The binder covers a surface made mostly of loops on a GST N-terminal domain-containing protein from Streptomyces. Two loop segments lie side by side there, bordered by a short stretch of strand and a few helical residues. The binder is a 91-residue helical miniprotein. All structures and outcomes here are computed rather than measured, and each statement about binding rests on a predicted score for the interface.

Target sequence: MSHTVLPRTPLPRTGPAPAPRGRIGAGFSPVPHRYHLYLRAGCPRSRRITGALAELGLARAVTATVLGADPRAADHGALRLAYEATGHHFDGALTVPALVDTWSGRVVSDHTPDILDDLRFLAAHPAFRTGS

Starting binder sequence: MRSRRLSPEAVRSYARELEDILRSRDRGGRLSRRAARQAVRVLRRLARSGALTLEQFERLDDIIAQIVISASEREAEALAREALAIYRSFQ

Structure prediction before any mutation:
């Protein structure tokens, strides 16, 4: 475009709201069946997370949804609402992987290294050691 | 963006709601997961409005979590009492 003096469309994320970088253990207490992961097929970061869930024995205590192609499906809407509750708005594709706190309805984090660290924290926590 | 202020009456109403939720504990002293979800959503509303500090919110979230997973009625009662004391310290 020869005349793009200002953004032609609204930015996907406006204002000073940073990407969600919450951590389990800081306002998100470690409780089995509290957290849910949103993942996507064909995503290397999602594969790392599913591998971690299996390796850590967390698959029953931390639930997950693999998002399909249909953006109108209920699972896409649920993740969008969780982001909005956290102060983030998306004009297009939702960022995944995302860790959601089902109690507060908010996204904890969409930063895969932090998610992996938090899964390790959960696996080490006494409440999760019952082998579910 | 301006946060949503709560009137003193609304804060007291949420305090009563939290108290009712904590009193809904079963004979073993535990909260159901549904009750814990309700409590955390009340806490988040209060925190977003400025009625709770971040520290207060974090401690209360931890207390709710411990009541859900606690094995002892005595521990759960002590935790519930601590939660109510924090709540009553609002200015």
């Amino acid at each position: 475009m020869s005349h793009t003096v200002l953004p032609r469309t609204p930015l996907p994320r406006t204002g000073p709201a940073p990407a969600p970088r919450g951590r389990i253990g800081a306002g998100f207490s470690p409780v089995p069946h509290r957290y849910h992961l949103y993942l996507r097929a064909g995503c290397p970061r999602s594969r790392r997370i599913t591998g971690a869930l299996a390796e850590l024995g967390l698959a029953r205590a931390v639930t997950a949804t693999v998002l399909g192609a249909d953006p109108r499906a209920a699972d896409h809407g649920a993740l969008r609402l969780a982001y909005e509750a956290t102060g983030h708005h998306f004009d297009g594709a939702l960022t995944v992987p995302a860790l959601v706190d089902t109690w507060s309805g908010r996204v904890v984090s969409d930063h895969t290294p932090d998610i992996l660290d938090d899964l390790r924290f959960l696996a080490a926590h006494p409440a999760f050691r019952t082998g579910s | 963006m301006r946060s949503r202020r709560l009137s003193p009456e609304a804060v007291r109403s949420y305090a009563r709601e939290l108290e009712d939720i904590l009193r809904s504990r079963d004979r073993g002293g535990r909260l159901s997961r549904r009750a814990a979800r309700q409590a955390v959503r009340v806490l988040r509303r209060l925190a977003r409005s400025g009625a709770l500090t971040l520290e207060q919110f974090e401690r209360l979230d931890d207390i709710i979590a411990q009541i859900v997973i606690s094995a002892s009625e005595r521990e759960a009662e002590a935790l519930a009492r601590e939660a109510l004391a924090i709540y009553r310290s609002f200015q």

In the starting model, binder helix 2 lays A36, R37 and V40 against target W103. Binder R41 hydrogen-bonds to the backbone of target T102 and W103, while binder R33 meets target P32 and H33, and binder R44 lies near target R106. From helix 3, binder F57 and E58 rest on target G27, and binder V68 touches W103. Binder D61 hydrogen-bonds to target S29 and forms a salt bridge with target R34. All edits are to the binder, and each variant is built from and compared with the running best, initially the starting design.

R33V/I64F is strongly disfavored by the calculation. Binder R33, in helix 2, hydrogen-bonds to the backbone of target P32 and rests against target H33, whereas valine has no side-chain donor and only grazes that loop. In helix 3, binder I64 brushes target W103, but phenylalanine finds no lasting contact. The binder shifts and its R41 loses the bond to the W103 backbone. The lost polar contact and the added bulk are both plausible causes.

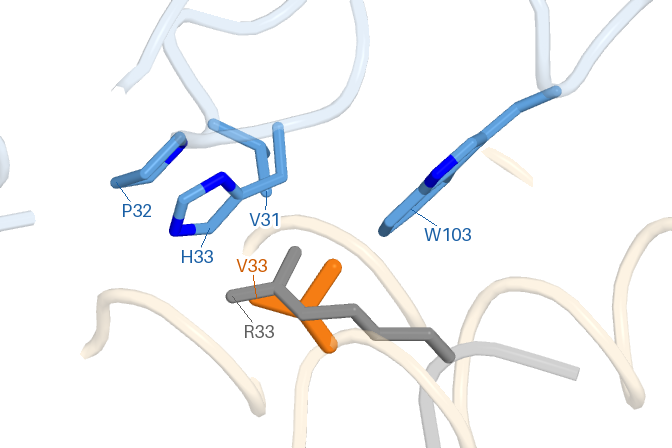
R33V beside target V31, P32, H33 and W103, with the old side chain in gray, the new one in orange and target residues in blue. Here and below, any dashes link polar atoms that lie close in one sampled model; some don't hold up in repeat predictions, and the text doesn't count them.

R37K/F57M gives a far poorer predicted binder. Binder R37 leaves target W103 on becoming lysine, binder 57 leaves target G27 on becoming methionine, and the binder docks differently. Both edits trade a flat group for a flexible chain, which may lie less well against a tryptophan ring or exposed glycine backbone.

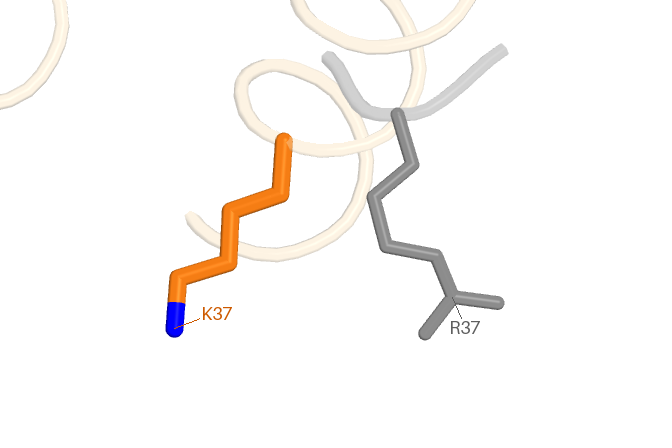
R37K with the old binder laid onto the new pose and no target residue close enough to be drawn.

F57Y is superior by the score and becomes the running best. The phenylalanine sits on target G27, while the tyrosine lightly touches target S104 and R106. Elsewhere, binder R41 gains packing against target W103 and binder R44 bonds to the backbone of target A85, although E58 and D62 of the binder each lose a contact. A hydroxyl may suit these polar neighbors, but it makes no hydrogen bond to the target in this model, so the benefit could be indirect.

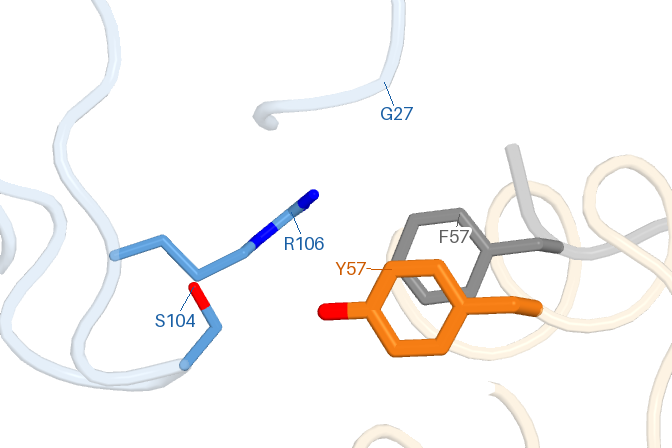
F57Y with target G27, S104 and R106.

With Y57W, predicted binding is much weaker. Tryptophan presses on target S104, which tyrosine only skims. However, binder R41 loses its bond to target T102 and its packing on W103, and binder R44 lets go of target A85. The larger ring probably disturbs the seating of helix 2, at a cost that its own contact does not repay.

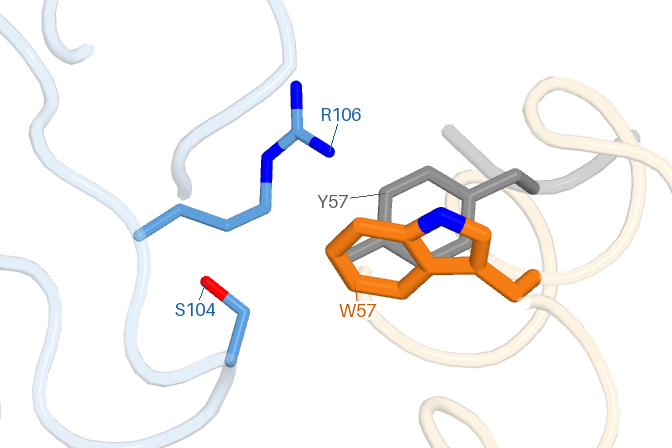
Y57W with target S104 and R106.

A36V/Y57F is inferior by the score. Valine at binder 36 touches target W103 as alanine does, and the restored phenylalanine returns to target G27. Binder R33 comes off target H33, and binder R41 gives up its T102 bond and W103 packing. Undoing the favorable tyrosine edit may be enough to explain the decline, leaving the effect of valine uncertain.

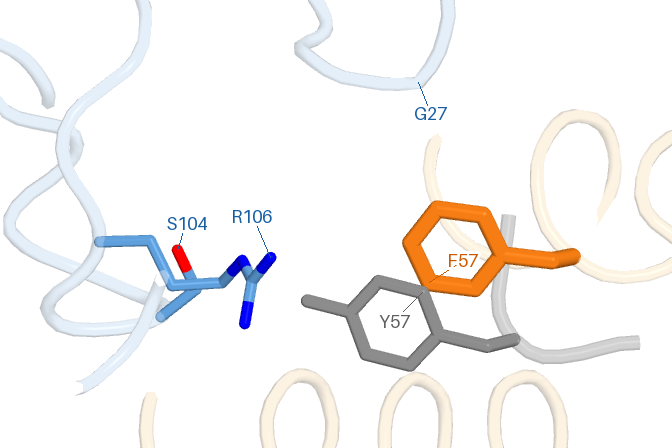
Y57F with target G27, S104 and R106.

The calculation disfavors A36L/E58K by a wide margin. Leucine at binder 36 fails to keep alanine's contact with target W103, and lysine at binder 58 retains only a trace of glutamate's contact with target G27. As the binder moves, its R37 and V40 also leave W103, although its R44 arrives there. Leucine may be too large for this close approach, but the simultaneous charge reversal prevents a firm assignment.

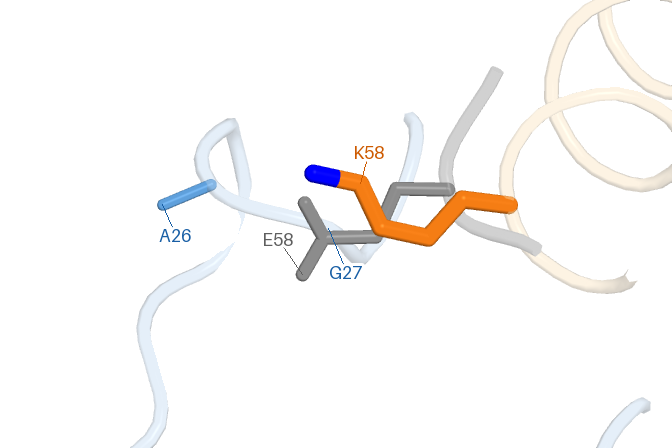
E58K with target A26 and G27.

A36W alone is a far poorer predicted binder. The alanine sits directly against target W103, and with tryptophan in its place the complex cannot be modelled with confidence. The likely reason is steric: a methyl group lets helix 2 approach the target's ring, whereas a second large ring would hold it away.

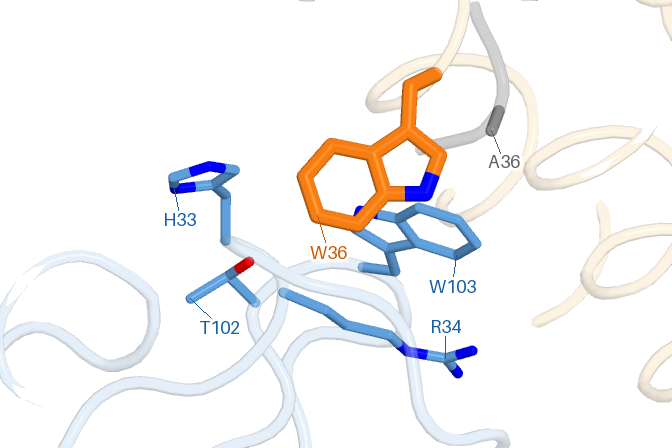
A36W laid onto the earlier design's pose, with target H33, R34, T102 and W103.

A65S/V68M leaves predicted binding about the same. In helix 3, serine at binder 65 turns a glancing contact into a hydrogen bond with target S29, and methionine at binder 68 lies on target V31 where valine meets W103. Binder R41, meanwhile, loses its bonds to the backbone of target T102 and W103. Gains and losses may cancel, and the F57Y design remains the running best.

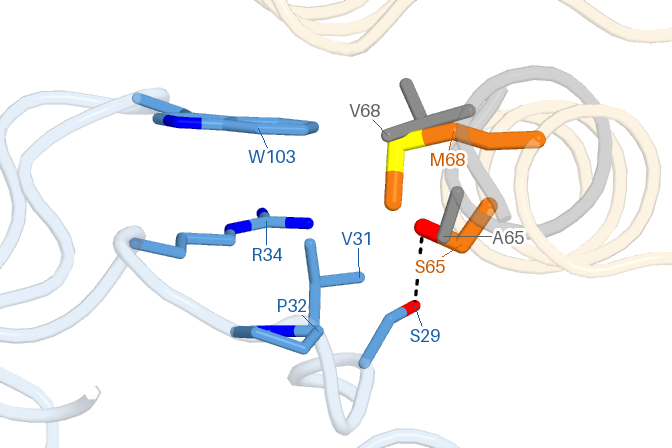
A65S/V68M with target S29, V31, P32, R34 and W103.

Y57D/D62H is markedly inferior by the score and yields no reliable docked arrangement. It removes the binder's aromatic ring near target S104 and R106, along with the aspartate that hydrogen-bonds to target S29. An acid near R106 might seem attractive, but aspartate is short and cannot fill the space of tyrosine. Either edit could be responsible.

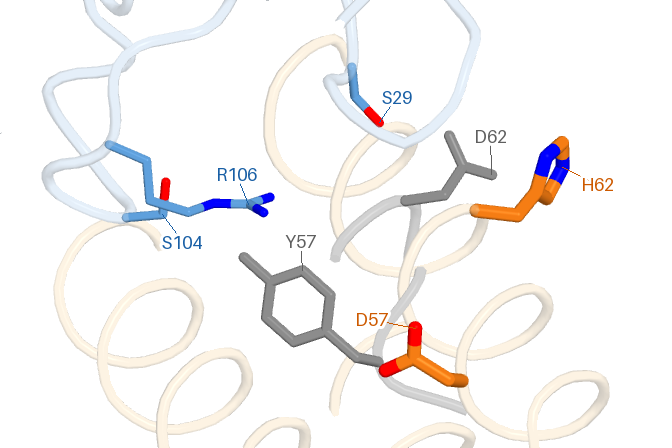
Y57D/D62H laid onto the earlier design's pose, with target S29, S104 and R106.

R30L/E58S is neither favored nor disfavored by the calculation and is not kept. Binder 30 lies in a loop and has no persistent target contact as either residue. Serine at binder 58 only brushes target A26 and G27, and binder D62 regains a backbone hydrogen bond to target S29. The glutamate's charge and its packing on G27 thus seem dispensable in this combination.

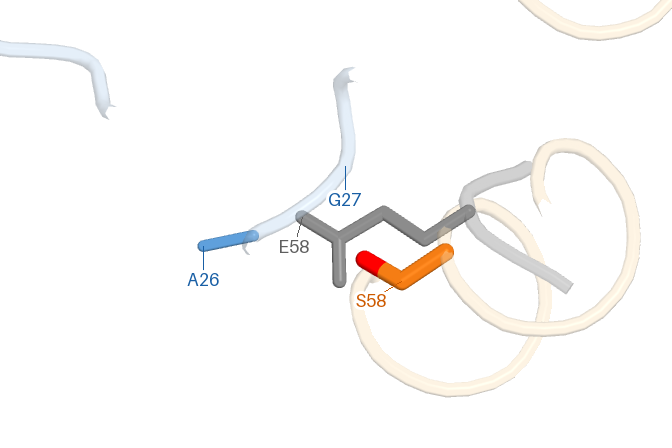
E58S with target A26 and G27.

R33H scores about level with the running best, which stays in place. Histidine at binder 33 keeps arginine's contact with target H33, hydrogen-bonds to the backbone of target P32 and also touches target W103. Unlike the valine tried earlier, it offers both a flat face and a hydrogen-bond donor, which may be why it can stand in for arginine.

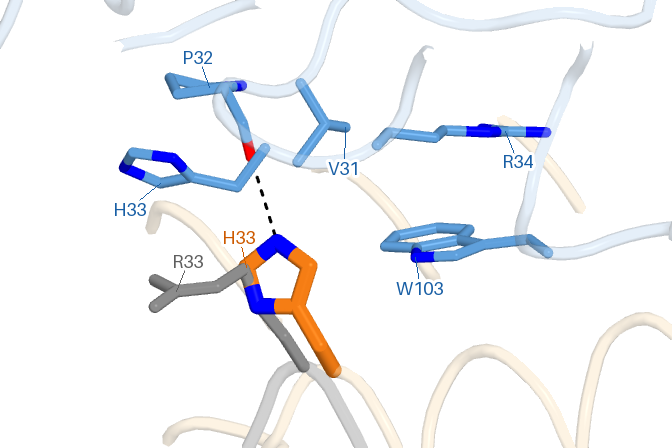
R33H with target V31, P32, H33, R34 and W103.

For R44L/Y87L, predicted binding is stronger, and both edits enter the running best. Binder R44 bonds to the backbone of target A85 but also lies against target R106, bringing two positive charges together. Leucine gives up the bond and keeps the packing without the charge. The binder shifts, its Y57 now hydrogen-bonds to R106, and its E58 moves from target G27 to A26. Relief of repulsion is a reasonable inference, although binder R48 now approaches R106. Binder 87, in helix 4, has no steady target contact before or after, but an indirect contribution cannot be excluded.

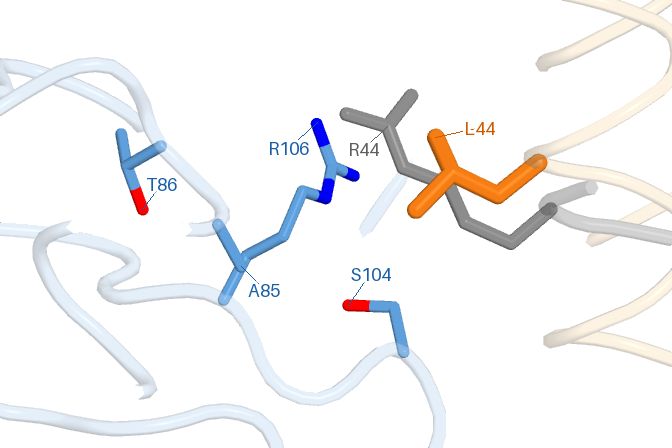
R44L with target A85, T86, S104 and R106.

I64V makes no appreciable difference to the score and is not carried forward. Isoleucine and valine at binder 64 both touch target W103 only lightly, and binder I69 loses its contact with target V31. The deleted carbon apparently contributes little at this margin of the interface.

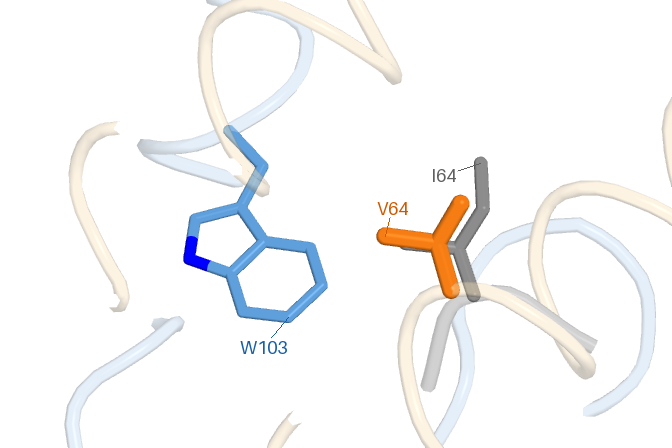
I64V with target W103.

V40Y/Y57W is heavily disfavored by the calculation, which finds no dependable placement for the binder. In the running best, binder V40 fits against target W103 and S104, and binder Y57 rests on target G27 while bonding to R106. Tyrosine may overfill the first site, and tryptophan lacks the hydroxyl at the second. Because Y57W alone is very unfavorable in the earlier background, the effect of V40Y cannot be judged separately.

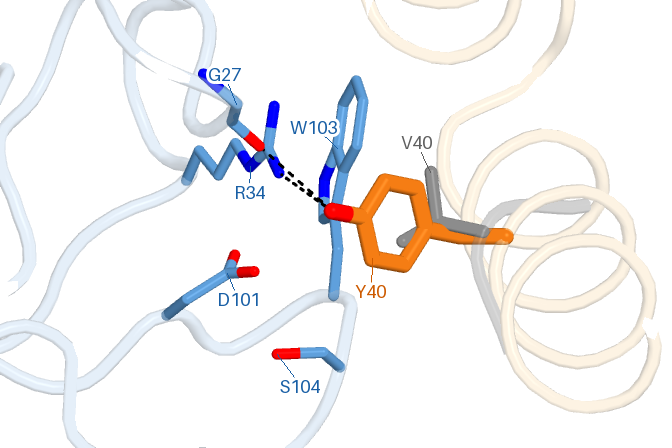
V40Y with target G27, R34, D101, W103 and S104.

G50S produces a much poorer predicted binder. Neither glycine nor serine at this binder loop position holds a contact with the target, so local contacts do not explain the result. The binder nevertheless shifts: its A36 and R37 leave target W103, its L44 and I64 move onto that ring, and its R33 leaves target H33. Glycine may permit a backbone turn that sets the angle between helices 2 and 3.

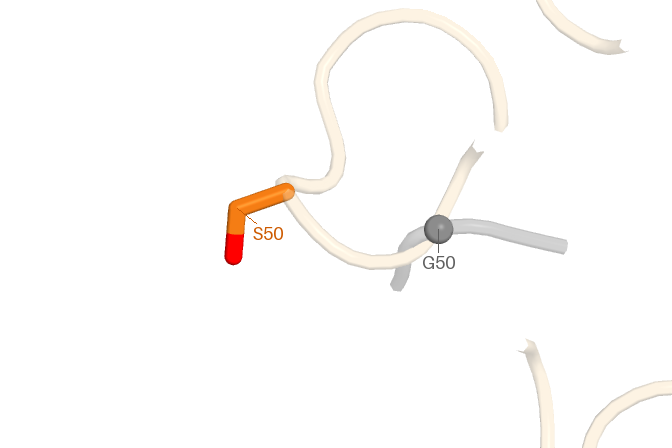
G50S with the old binder laid onto the new pose and no target residue near enough to be drawn.

Predicted binding is weaker for E58I/V68G. Isoleucine at binder 58 preserves glutamate's contact with target A26, but glycine at binder 68 loses valine's contact with target W103, and the binder changes position. Glycine removes a nonpolar side chain and tends to destabilize helices, making it the likelier cause, though neither edit is tested alone.

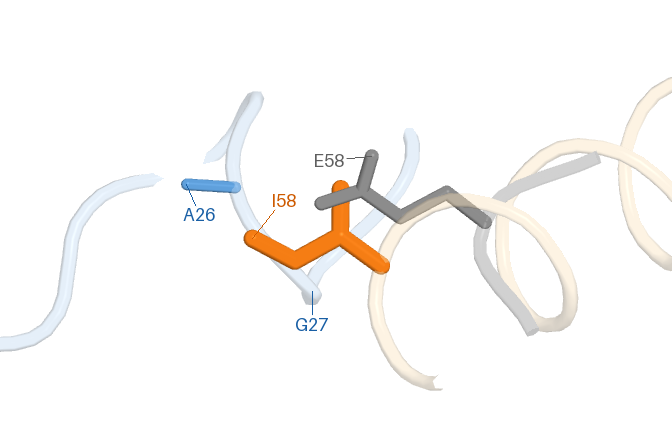
E58I with target A26 and G27.

The best design overall carries R44L/F57Y/Y87L. It is far superior to the start by the score, and its interface is modelled with confidence.

Final binder sequence: MRSRRLSPEAVRSYARELEDILRSRDRGGRLSRRAARQAVRVLLRLARSGALTLEQYERLDDIIAQIVISASEREAEALAREALAILRSFQ

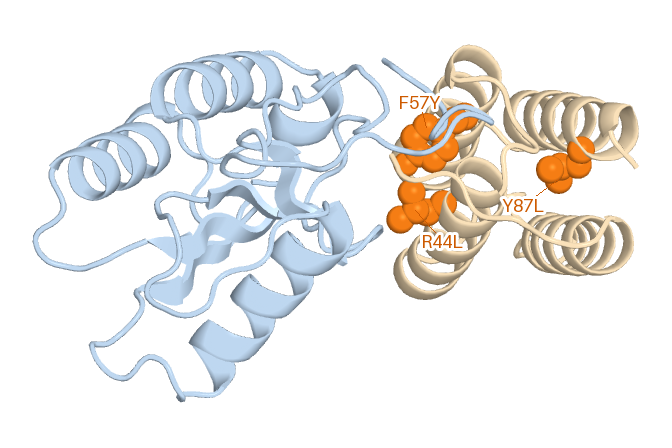
The whole final complex, with the target in pale blue, the binder in pale orange and the side chains that differ from the start as orange spheres.

For this target, the predictions favor a binder that closely surrounds target W103. That means a small residue at binder 36, compact nonpolar side chains at 40 and 68, and arginines at 37 and 41, the latter bonding to the target backbone. Methionine is tolerated at 68 alongside serine at 65. Beside target R106, the favored combination is uncharged leucine at binder 44 and tyrosine at 57, whose ring covers target G27 while it hydrogen-bonds to R106.

Along the other target loop, binder 33 accepts arginine or histidine, and binder I69 supplies nonpolar contact with target V31 and P32. Binder D61 pairs with target S29 and R34 in both the starting and final models, though no variant tests it. Binder 58 and 64 appear more permissive, accepting serine and valine respectively. The predictions argue against tryptophan at binder 36 or 57 and against serine in place of binder G50. Less certainly, because the evidence comes from paired edits, they discourage added bulk at 40, glycine at 68 and a positive charge at 44.